The target is a ubiquinol-cytochrome c chaperone domain-containing protein from Hyphomicrobiales.

Target sequence: MIFSLFRKDPRRTTIATLYKRIATASRAPGLYAALGIPDTLEGRFEALSLHMVLVLRALRQLPQPADEVAKDLTDAFFRDMDASLREMGVGDTVVPKRMKKVAESFYGRAHAYDAPLNADDGEALALAFGRNVYGGEAPAGPLARYAFAADRGLKAMDLDTLLETGPTFPEPETFA

Starting nanobody, numbered sequentially along the chain: EVQLVESGGGLVQAGGSLRLSCVASGITFGWDYHAWYRQPPGNERDWVATIFGRYKIYADSVKGRFTVSRDNAKNTLYLQMNSLEPEDTATYYCWDFENEIWGQGTLVTVSS

Here is the predicted structure of the unmutated complex.
């Protein structure tokens, strides 16, 4: 059942909470300390993007209204990126150009990770992470194993669990 | 299997308006990055406008005159073009970033 626009929208609070949980998971110290994601603005964007892709993949496999949740979650992500750019002092006339680059990066990552995850192709995913997260040619096996484990766990969750309890992710240190 | 079909082009007087449509099949527009480009006669394709989520961004040459929008229920991307100038004469293309696919294009001719 889709909520009407004329009601107070508890879904907006629920989506904000879901996004915050994803963002928090993307800052887990083990991703950086054990798995070696660079602890830079760029590395944090890559980790957040990966965690967003994994949750959006799980939502795509769920029945209505999961598609509305996925839309609203994606909007929350881009609003946060926009707000972050402005807080960093990016001028109002430059923000749209920067947001275009943010969107291209995010959807490029979604595309790059979705195919290997669908194909259960650990080597391909590790290569994609090597390029996108670590900026190199070496495959990122540990991050790929983390992402597959997270993908399997998230795809086993129903919508109510995702919204009420939140997404669960493995401990990154386990894959180091 | 993914197809993009543009329509709504034609001949229009300077100062006039047109609305272009791009109908997609095999994908949904609701969560994807989509763009309009145009190719003036004898020139390269130029970016016009982009929509992703609720964000809309425009090339400087069209800002304030053009509006991109999306109707997810109809799986259709729109470009509303107002205050058209002869320099807007081009074939207009819809672009889907995820599948790296173009539509066939629709010709817009703006006469002085």
């Amino acid at each position: 059942m889709i909520f009407s626009l004329f009601r107070k929208d508890p879904r907006r609070t629920t989506i904000a909470t879901l996004y915050k949980r994803i963002a928090t998971a993307s800052r887990a110290p083990g991703l950086y300390a054990a798995l070696g994601i660079p602890d830079t603005l760029e590395g944090r964007f890559e980790a957040l993007s990966l965690h967003m892709v994994l949750v959006l993949r799980a939502l795509r496999q769920l029945p209505q209204p999961a598609d509305e949740v996925a839309k609203d979650l994606t909007d929350a992500f881009f609003r946060d990126m926009d707000a972050s750019l402005r807080e960093m002092g990016v001028g109002d006339t430059v923000v749209p150009k920067r947001m275009k680059k943010v969107a291209e990066s995010f959807y490029g990552r979604a595309h790059a990770y979705d195919a290997p995850l669908n194909a259960d192709d650990g080597e391909a995913l590790a290569l994609a992470f090597g390029r996108n997260v670590y900026g190199g040619e070496a495959p990122a096996g540990p991050l790929a194993r983390y992402a597959f484990a997270a993908d399997r766990g998230l795809k086993a969750m129903d919508l109510d669990t995702l919204l009420e309890t939140g997404p669960t992710f493995p401990e990154p240190e386990t894959f180091a | 299997e993914v197809q993009l079909v543009e329509s709504g082009g034609g001949l229009v007087q300077a100062g006039g308006s047109l609305r272009l449509s791009c109908v997609a099949s095999g994908i949904t527009f609701g969560w994807d990055y989509h763009a309009w480009y145009r190719q003036p006669p004898g020139n390269e394709r130029d970016w016009v406008a982009t929509i992703f989520g609720r964000y809309k961004i425009y090339a400087d040459s069209v800002k304030g005159r053009f509006t991109v929008s999306r109707d997810n229920a109809k799986n259709t991307l729109y470009l509303q073009m107002n205050s058209l100038e002869p320099e807007d004469t081009a074939t207009y293309y819809c672009w889907d970033f995820e599948n790296e696919i173009w539509g066939q294009g629709t010709l817009v001719t703006v006469s002085s």

All structures and outcomes here were computed, and no affinity was measured.

The first variant was Y33Q+R54N. In the starting nanobody, Tyr33 of CDR1 hydrogen-bonded to target Lys100 and Glu104 and lay against Ala103 and Tyr107. Arg54 of CDR2 formed a salt bridge with target Asp75, close to the like-charged Arg79. The result was a large predicted loss, with no reliable binding pose. Glutamine may have covered the target helix less well than a ring, but the paired mutations could not be judged separately.

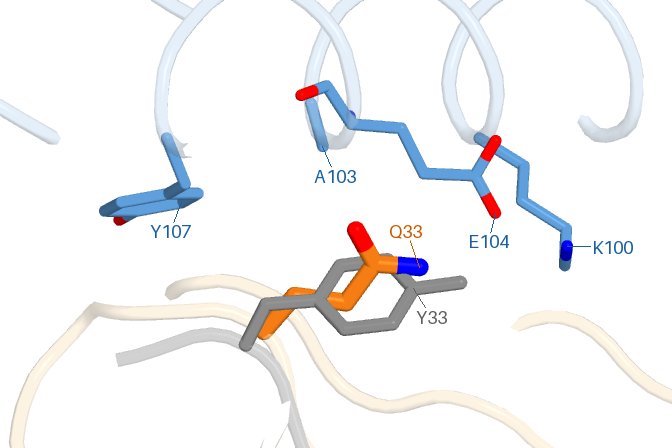
Y33Q, overlaid on the template's pose, near target Lys100, Ala103, Glu104 and Tyr107, with the old side chain gray, the new one orange and target residues blue. In every panel, a dashed line is a polar contact in that particular model; only those that persist from model to model count as bonds in the text.

F97N replaced a CDR3 phenylalanine that rested on target Glu104, Tyr107 and Gly108. Predicted affinity was lower. Asn97 only grazed Tyr107, suggesting that a small amide could not supply the broad nonpolar face this patch favored.

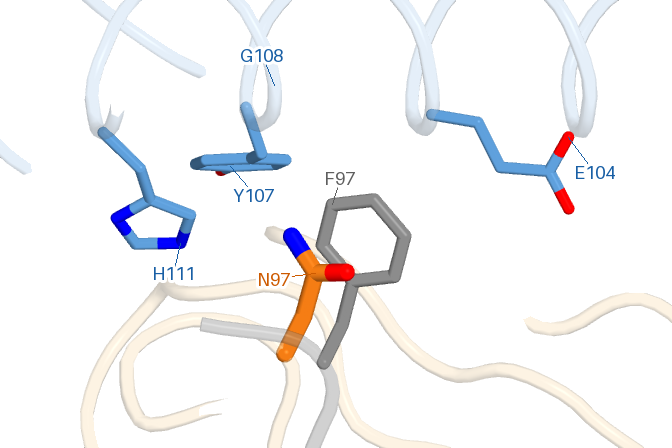
F97N beside target Glu104, Tyr107, Gly108 and His111.

E98D shortened the neighboring CDR3 glutamate, which just brushed target His111. Predicted affinity was essentially unchanged, and the starting nanobody remained the template. Asp98 made no lasting contact, so the glutamate had probably contributed little.

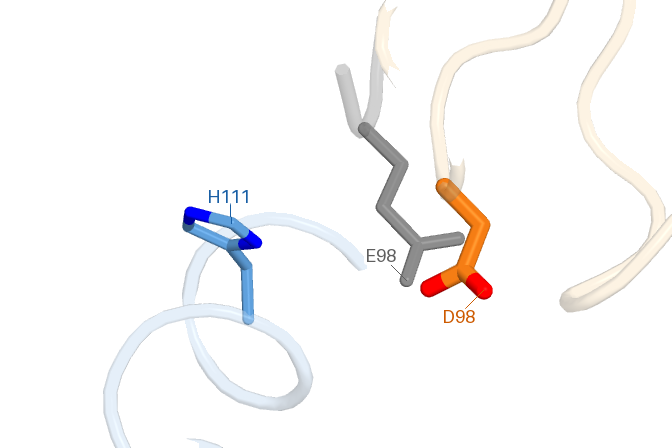
E98D near target His111.

F52R altered a CDR2 ring nestled among target Phe78, Met99, Lys100 and Ala103. It was predicted to destabilize the complex severely, and no dependable pose emerged. Placing a charge on this largely hydrophobic patch, beside a lysine, was probably costly.

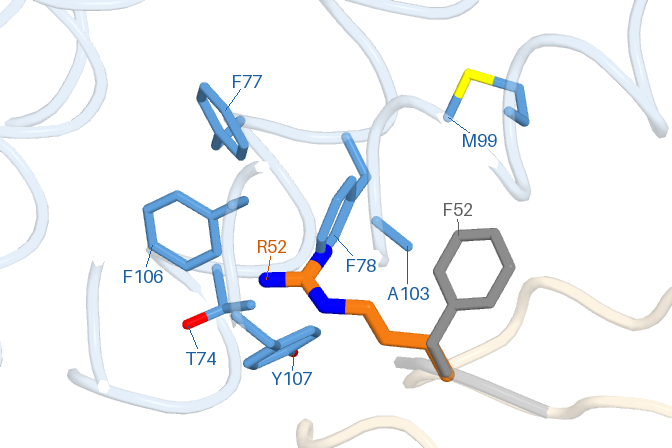
F52R, overlaid on the template's pose, among target residues including Phe78, Met99 and Ala103.

In W31M+Y55D, the CDR1 tryptophan had leaned on target Lys71 and made a backbone hydrogen bond to Tyr107, while the CDR2 tyrosine had contacted target Phe78, Asp82 and Met99. Predicted affinity was much lower, and the nanobody could not be placed with confidence. Both positions gave up aromatic surface, and Asp55 may also have been repelled by target Asp82.

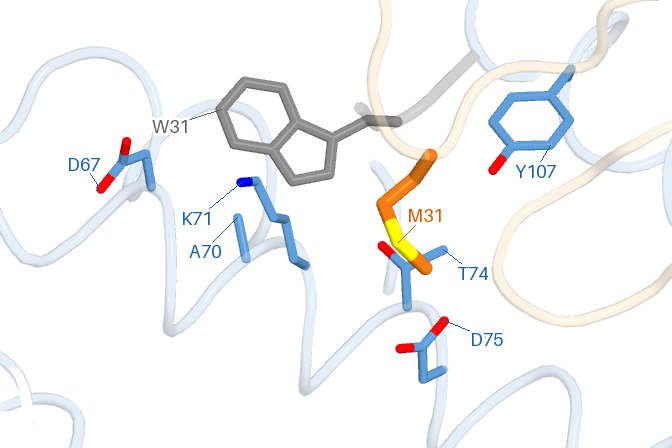
W31M, overlaid on the template's pose, near target Ala70, Lys71, Thr74 and Tyr107.

Y33F+Y55F removed the hydroxyls from Tyr33, which bonded to target Lys100 and Glu104, and Tyr55, which lay beside target Asp82. A large predicted loss followed, again without a trustworthy pose. Since both rings remained, at least one hydroxyl seemed to matter in this template.

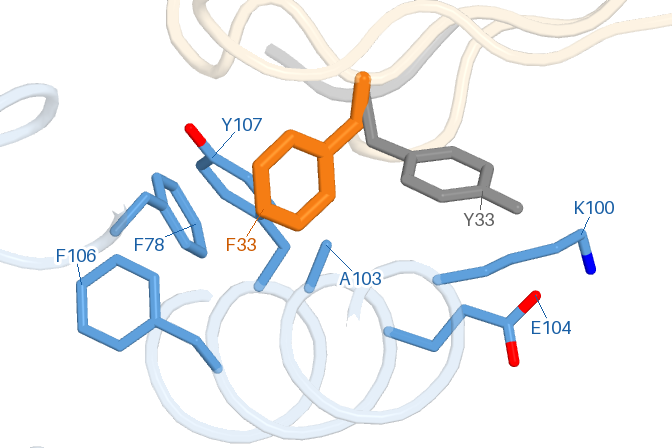
Y33F, overlaid on the template's pose, near target Lys100, Ala103, Glu104 and Tyr107.

R54S+K56T changed Arg54, which sat between an attraction to target Asp75 and a repulsion from Arg79, along with Lys56, which had no regular target contact. Predicted affinity was higher, and this variant became the template. Ser54 hydrogen-bonded to target Lys71 and Asp75, reaching the latter through a backbone bond too, while Thr56 stayed clear of the target. Phe52 picked up target Tyr107, and Tyr55 lost its packing against Asp82. A small neutral hydroxyl may have suited these mixed charges better than arginine, although K56T could also have contributed.

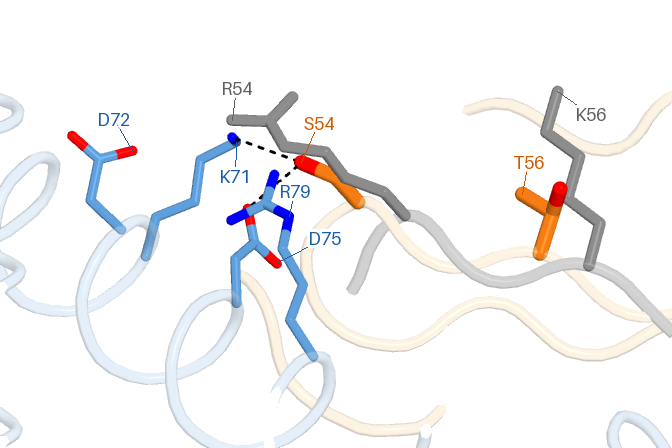
R54S+K56T near target Lys71, Asp72, Asp75 and Arg79.

S54Y put a bulky ring in place of the serine bonded to target Lys71 and Asp75. Predicted affinity fell sharply. Tyr54 lay against target Asp75 and Arg79 but made none of the serine's hydrogen bonds. Although Trp31 regained its backbone bond to target Tyr107, the added packing apparently could not replace short-range polar contacts.

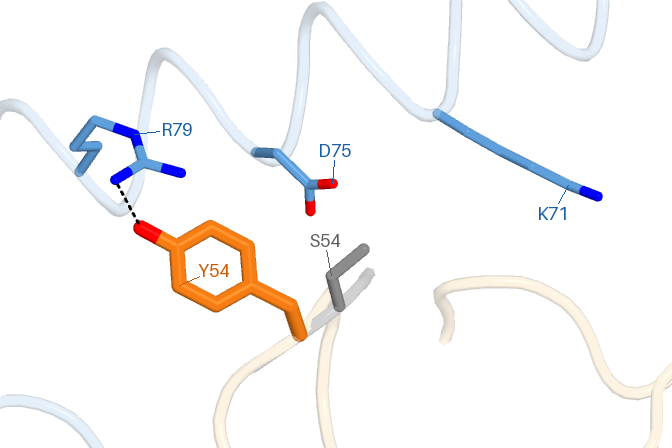
S54Y beside target Lys71, Asp75 and Arg79.

W31F+Y33I changed Trp31, then resting on target Lys71, and Tyr33, which covered target Ala103, Glu104 and Tyr107 and hydrogen-bonded to Glu104. The pair was predicted to destabilize the complex greatly. Phe31 kept Lys71 and made a backbone bond to Tyr107, while Ile33 kept the packing but not the hydrogen bond. In CDR2, Phe52 lost target Tyr107 and Ser54 lost its bond to Lys71. The smaller ring or the branched isoleucine may have seated the loops less well, though the contacts did not settle the cause.

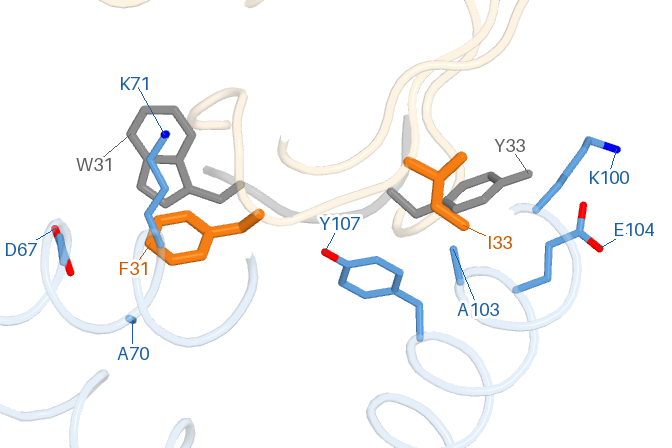
W31F+Y33I near target Lys71, Ala103, Glu104 and Tyr107.

Y33M+E98Y replaced the same tyrosine on the target's Ala103–Tyr107 stretch, together with Glu98, which in this template made a backbone hydrogen bond to target His111 and sat near the like-charged Asp114. This brought a predicted gain, and both mutations were carried forward. Met33 preserved the packing without the bond to Glu104. Tyr98 kept the backbone bond, spread across target Ala110, His111 and Asp114, and hydrogen-bonded to Asp114.

The pose also shifted. Trp31 recovered its backbone bond to target Tyr107, Phe52 traded Tyr107 for Lys100, and Tyr55 returned to Asp82, while Ser54 lost its bond to Lys71 and Phe97 left Gly108. Turning a repulsion into a hydrogen bond was a plausible source of the gain, but neither mutation was tested alone.

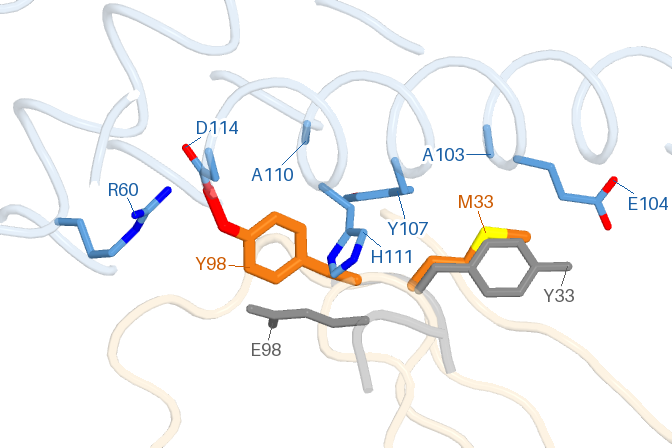
Y33M+E98Y beside target Ala103, Glu104, Tyr107, Ala110, His111 and Asp114.

F52I kept a hydrophobic side chain at the position facing target Phe78, Met99, Lys100 and Ala103. Predicted affinity was far lower. Ile52 reached only Phe78 and Ala103, although the nanobody's Ile57 now touched Met99. Hydrophobicity alone seemed insufficient without the reach and flat shape of the ring.

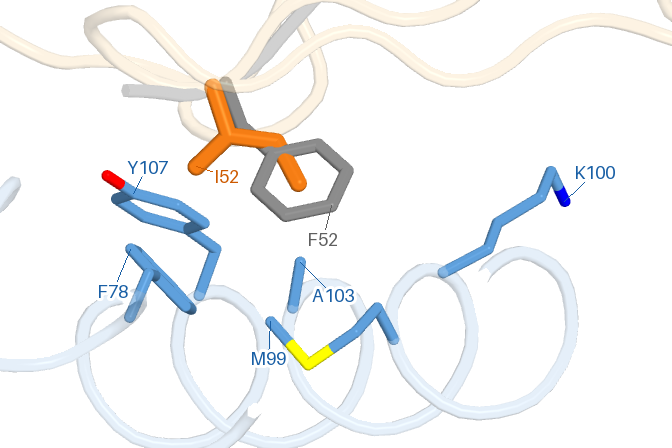
F52I among target Phe78, Met99, Lys100, Ala103 and Tyr107.

D32S+Y98R altered Asp32, which skimmed target Tyr107, and Tyr98, which covered target Ala110, His111 and Asp114. The predicted loss was large. Ser32 remained peripheral. Arg98 kept the backbone bond to His111 and formed a salt bridge with Asp114, but it lost the ring's packing and approached target Arg60. That repulsion and the uncovered surface may have outweighed the salt bridge, though D32S could have affected the CDR1 loop as well.

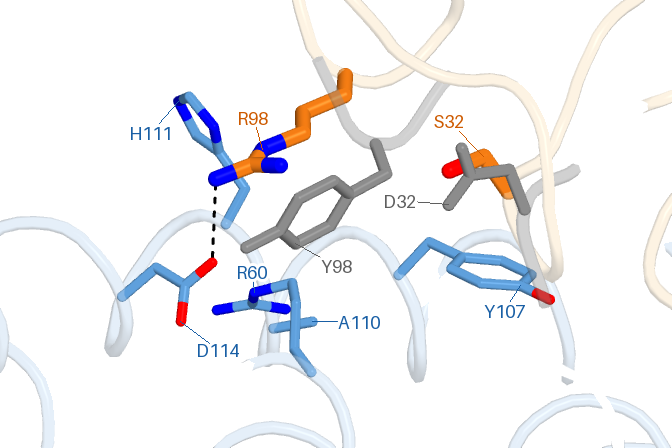
D32S+Y98R near target Arg60, Tyr107, Ala110, His111 and Asp114.

W31I+F52W shrank one aromatic residue and enlarged another. Trp31 by then contacted target Leu56 and Thr74, with its backbone bond to Tyr107, and Phe52 occupied the patch around target Phe78. Predicted affinity dropped steeply, and the pose was uncertain. Isoleucine may have left a gap, tryptophan may have crowded its site, or both.

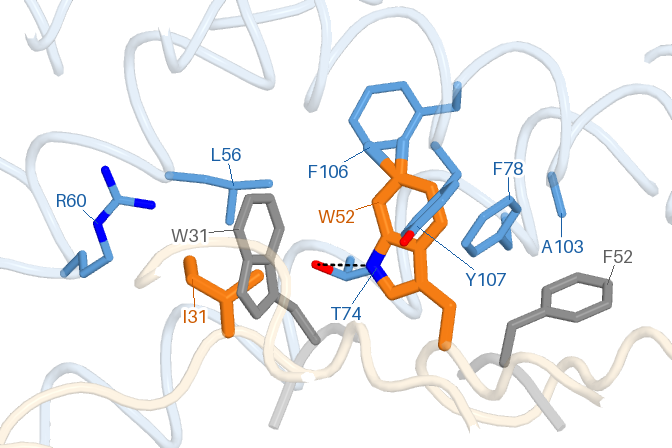
W31I+F52W among target residues including Leu56, Thr74, Phe78, Ala103 and Tyr107.

F29R+M33W changed Phe29, which rested against target Arg60, and Met33, which lay along target Ala103, Glu104 and Tyr107. This variant was predicted to destabilize the complex strongly and gave no convincing pose. Arg29 would have faced another positive charge, and a rigid tryptophan may not have fitted where methionine could bend.

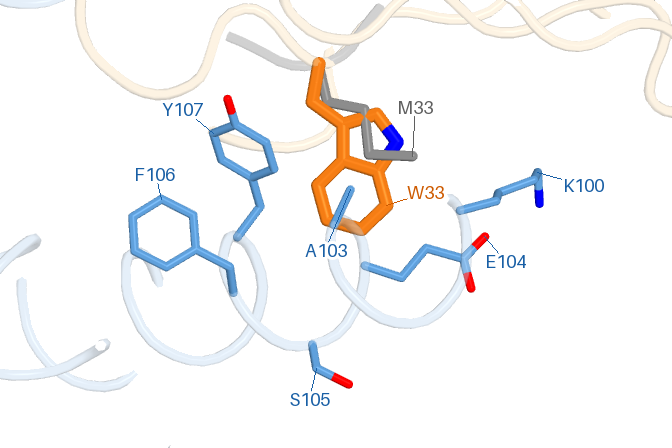
M33W, overlaid on the template's pose, near target Lys100, Ala103, Glu104 and Tyr107.

G53A+I57L made modest changes in CDR2, where Gly53 hardly reached target Asp75 and Ile57 sat on target Pro96 and Lys100. The pair was predicted to stabilize the complex and joined the template. The methyl of Ala53 met target Phe78, and Leu57 added Lys97 to the isoleucine's contacts. In CDR3, Tyr98 now touched target Arg60, and the nanobody's Glu100 hydrogen-bonded to target His111. Either mutation may have helped by filling space at the rim of the hydrophobic patch.

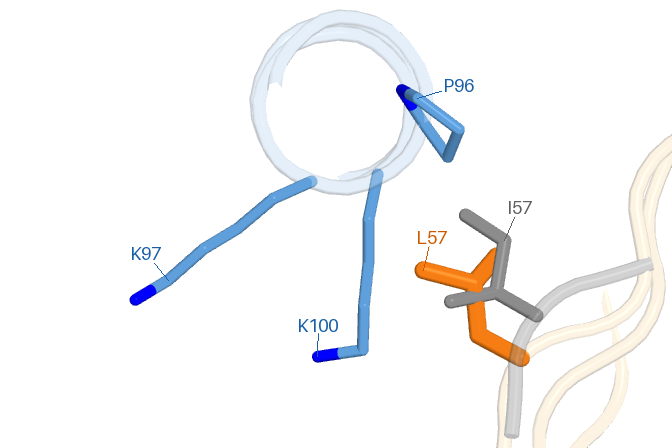
I57L against target Pro96, Lys97 and Lys100.

F52V+Y55F reduced the side chain on the target's Phe78 patch and removed the hydroxyl of Tyr55, which then hydrogen-bonded to target Asp82 while its ring touched Met99. A large predicted loss resulted. Val52 contacted only target Phe78 and Tyr107, and Phe55 lay on Phe78 and Met99 with no bond to Asp82. The pose shifted, bringing Ala53 to target Lys71 and Thr74 and giving Ser54 a backbone bond to Asp75, while Trp31 lost Ala70 and Tyr107. As with F52I, a small branched residue probably underfilled the site, and the missing hydroxyl may have added to the cost.

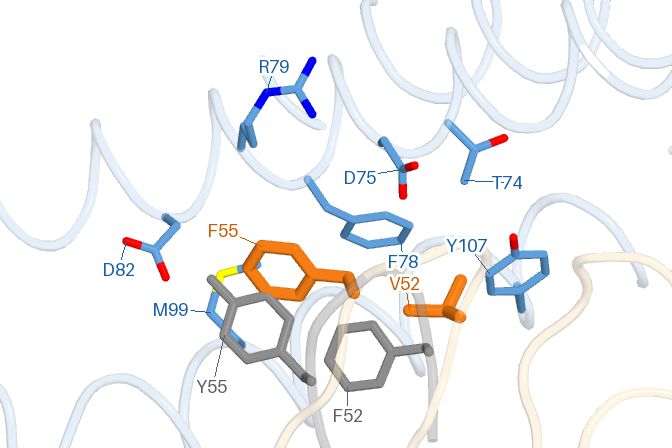
F52V+Y55F near target Phe78, Asp82, Met99 and Tyr107.

G30S added a side chain to a CDR1 glycine that had only fleeting contact with target Lys71. Predicted affinity rose, and the mutation was kept. Ser30 hydrogen-bonded to target Asp67 and settled against Lys71. The hydroxyl probably used a free polar partner at the edge of the interface without crowding it.

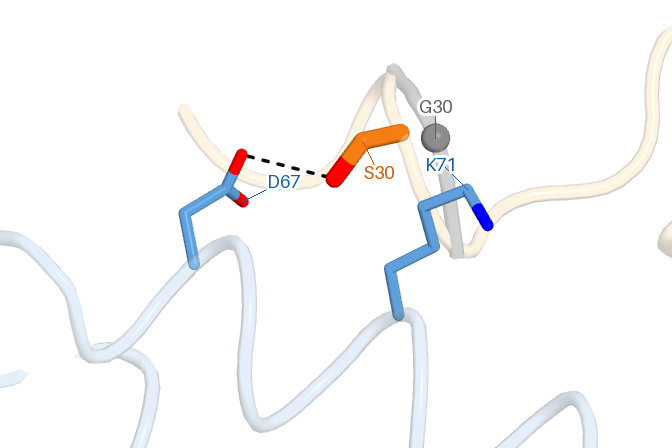
G30S beside target Asp67 and Lys71.

The best design overall carried G30S+Y33M+G53A+R54S+K56T+I57L+E98Y. Its interface was modelled with confidence, and its predicted affinity was much higher than that of the starting nanobody.

Final sequence: EVQLVESGGGLVQAGGSLRLSCVASGITFSWDMHAWYRQPPGNERDWVATIFASYTLYADSVKGRFTVSRDNAKNTLYLQMNSLEPEDTATYYCWDFYNEIWGQGTLVTVSS

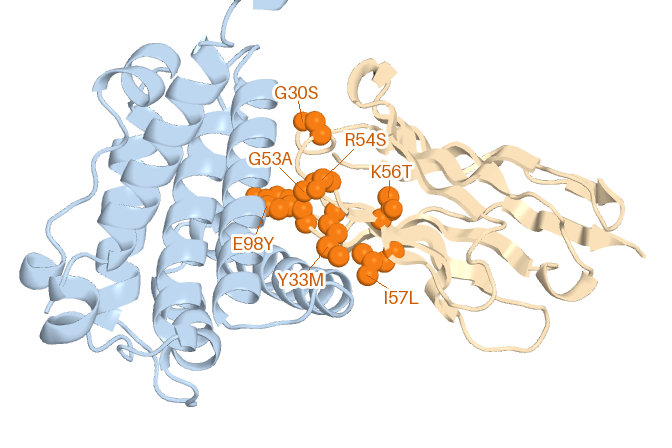
The final complex, with the target pale blue, the nanobody pale orange and side chains that differ from the start as orange spheres.

The predictions favored a well-fitted nonpolar core against this target's helices. The clearest evidence was for phenylalanine at nanobody position 52, against target Phe78, Met99, Lys100 and Ala103, and at position 97, against Glu104 and Tyr107. Trp31 on target Leu56 and Ala70, and Tyr55 with its hydroxyl on target Asp82, also looked worth keeping, although they were only changed in pairs. Flexible Met33 along target Ala103, Glu104 and Tyr107, with Ala53 on Phe78 and Leu57 on Pro96 and Lys100, completed the packing.

At the charged edges, the predictions favored neutral hydroxyl-bearing residues: Ser30 by target Asp67, Tyr98 between target Arg60 and Asp114, and Ser54, although its bonds near target Asp75 did not persist in the final model. They disfavored charged or small branched side chains at position 52, a small polar one at 97 and a bulky ring at 54. Paired variants also cautioned against arginine near target Arg60 and aspartate near target Asp82.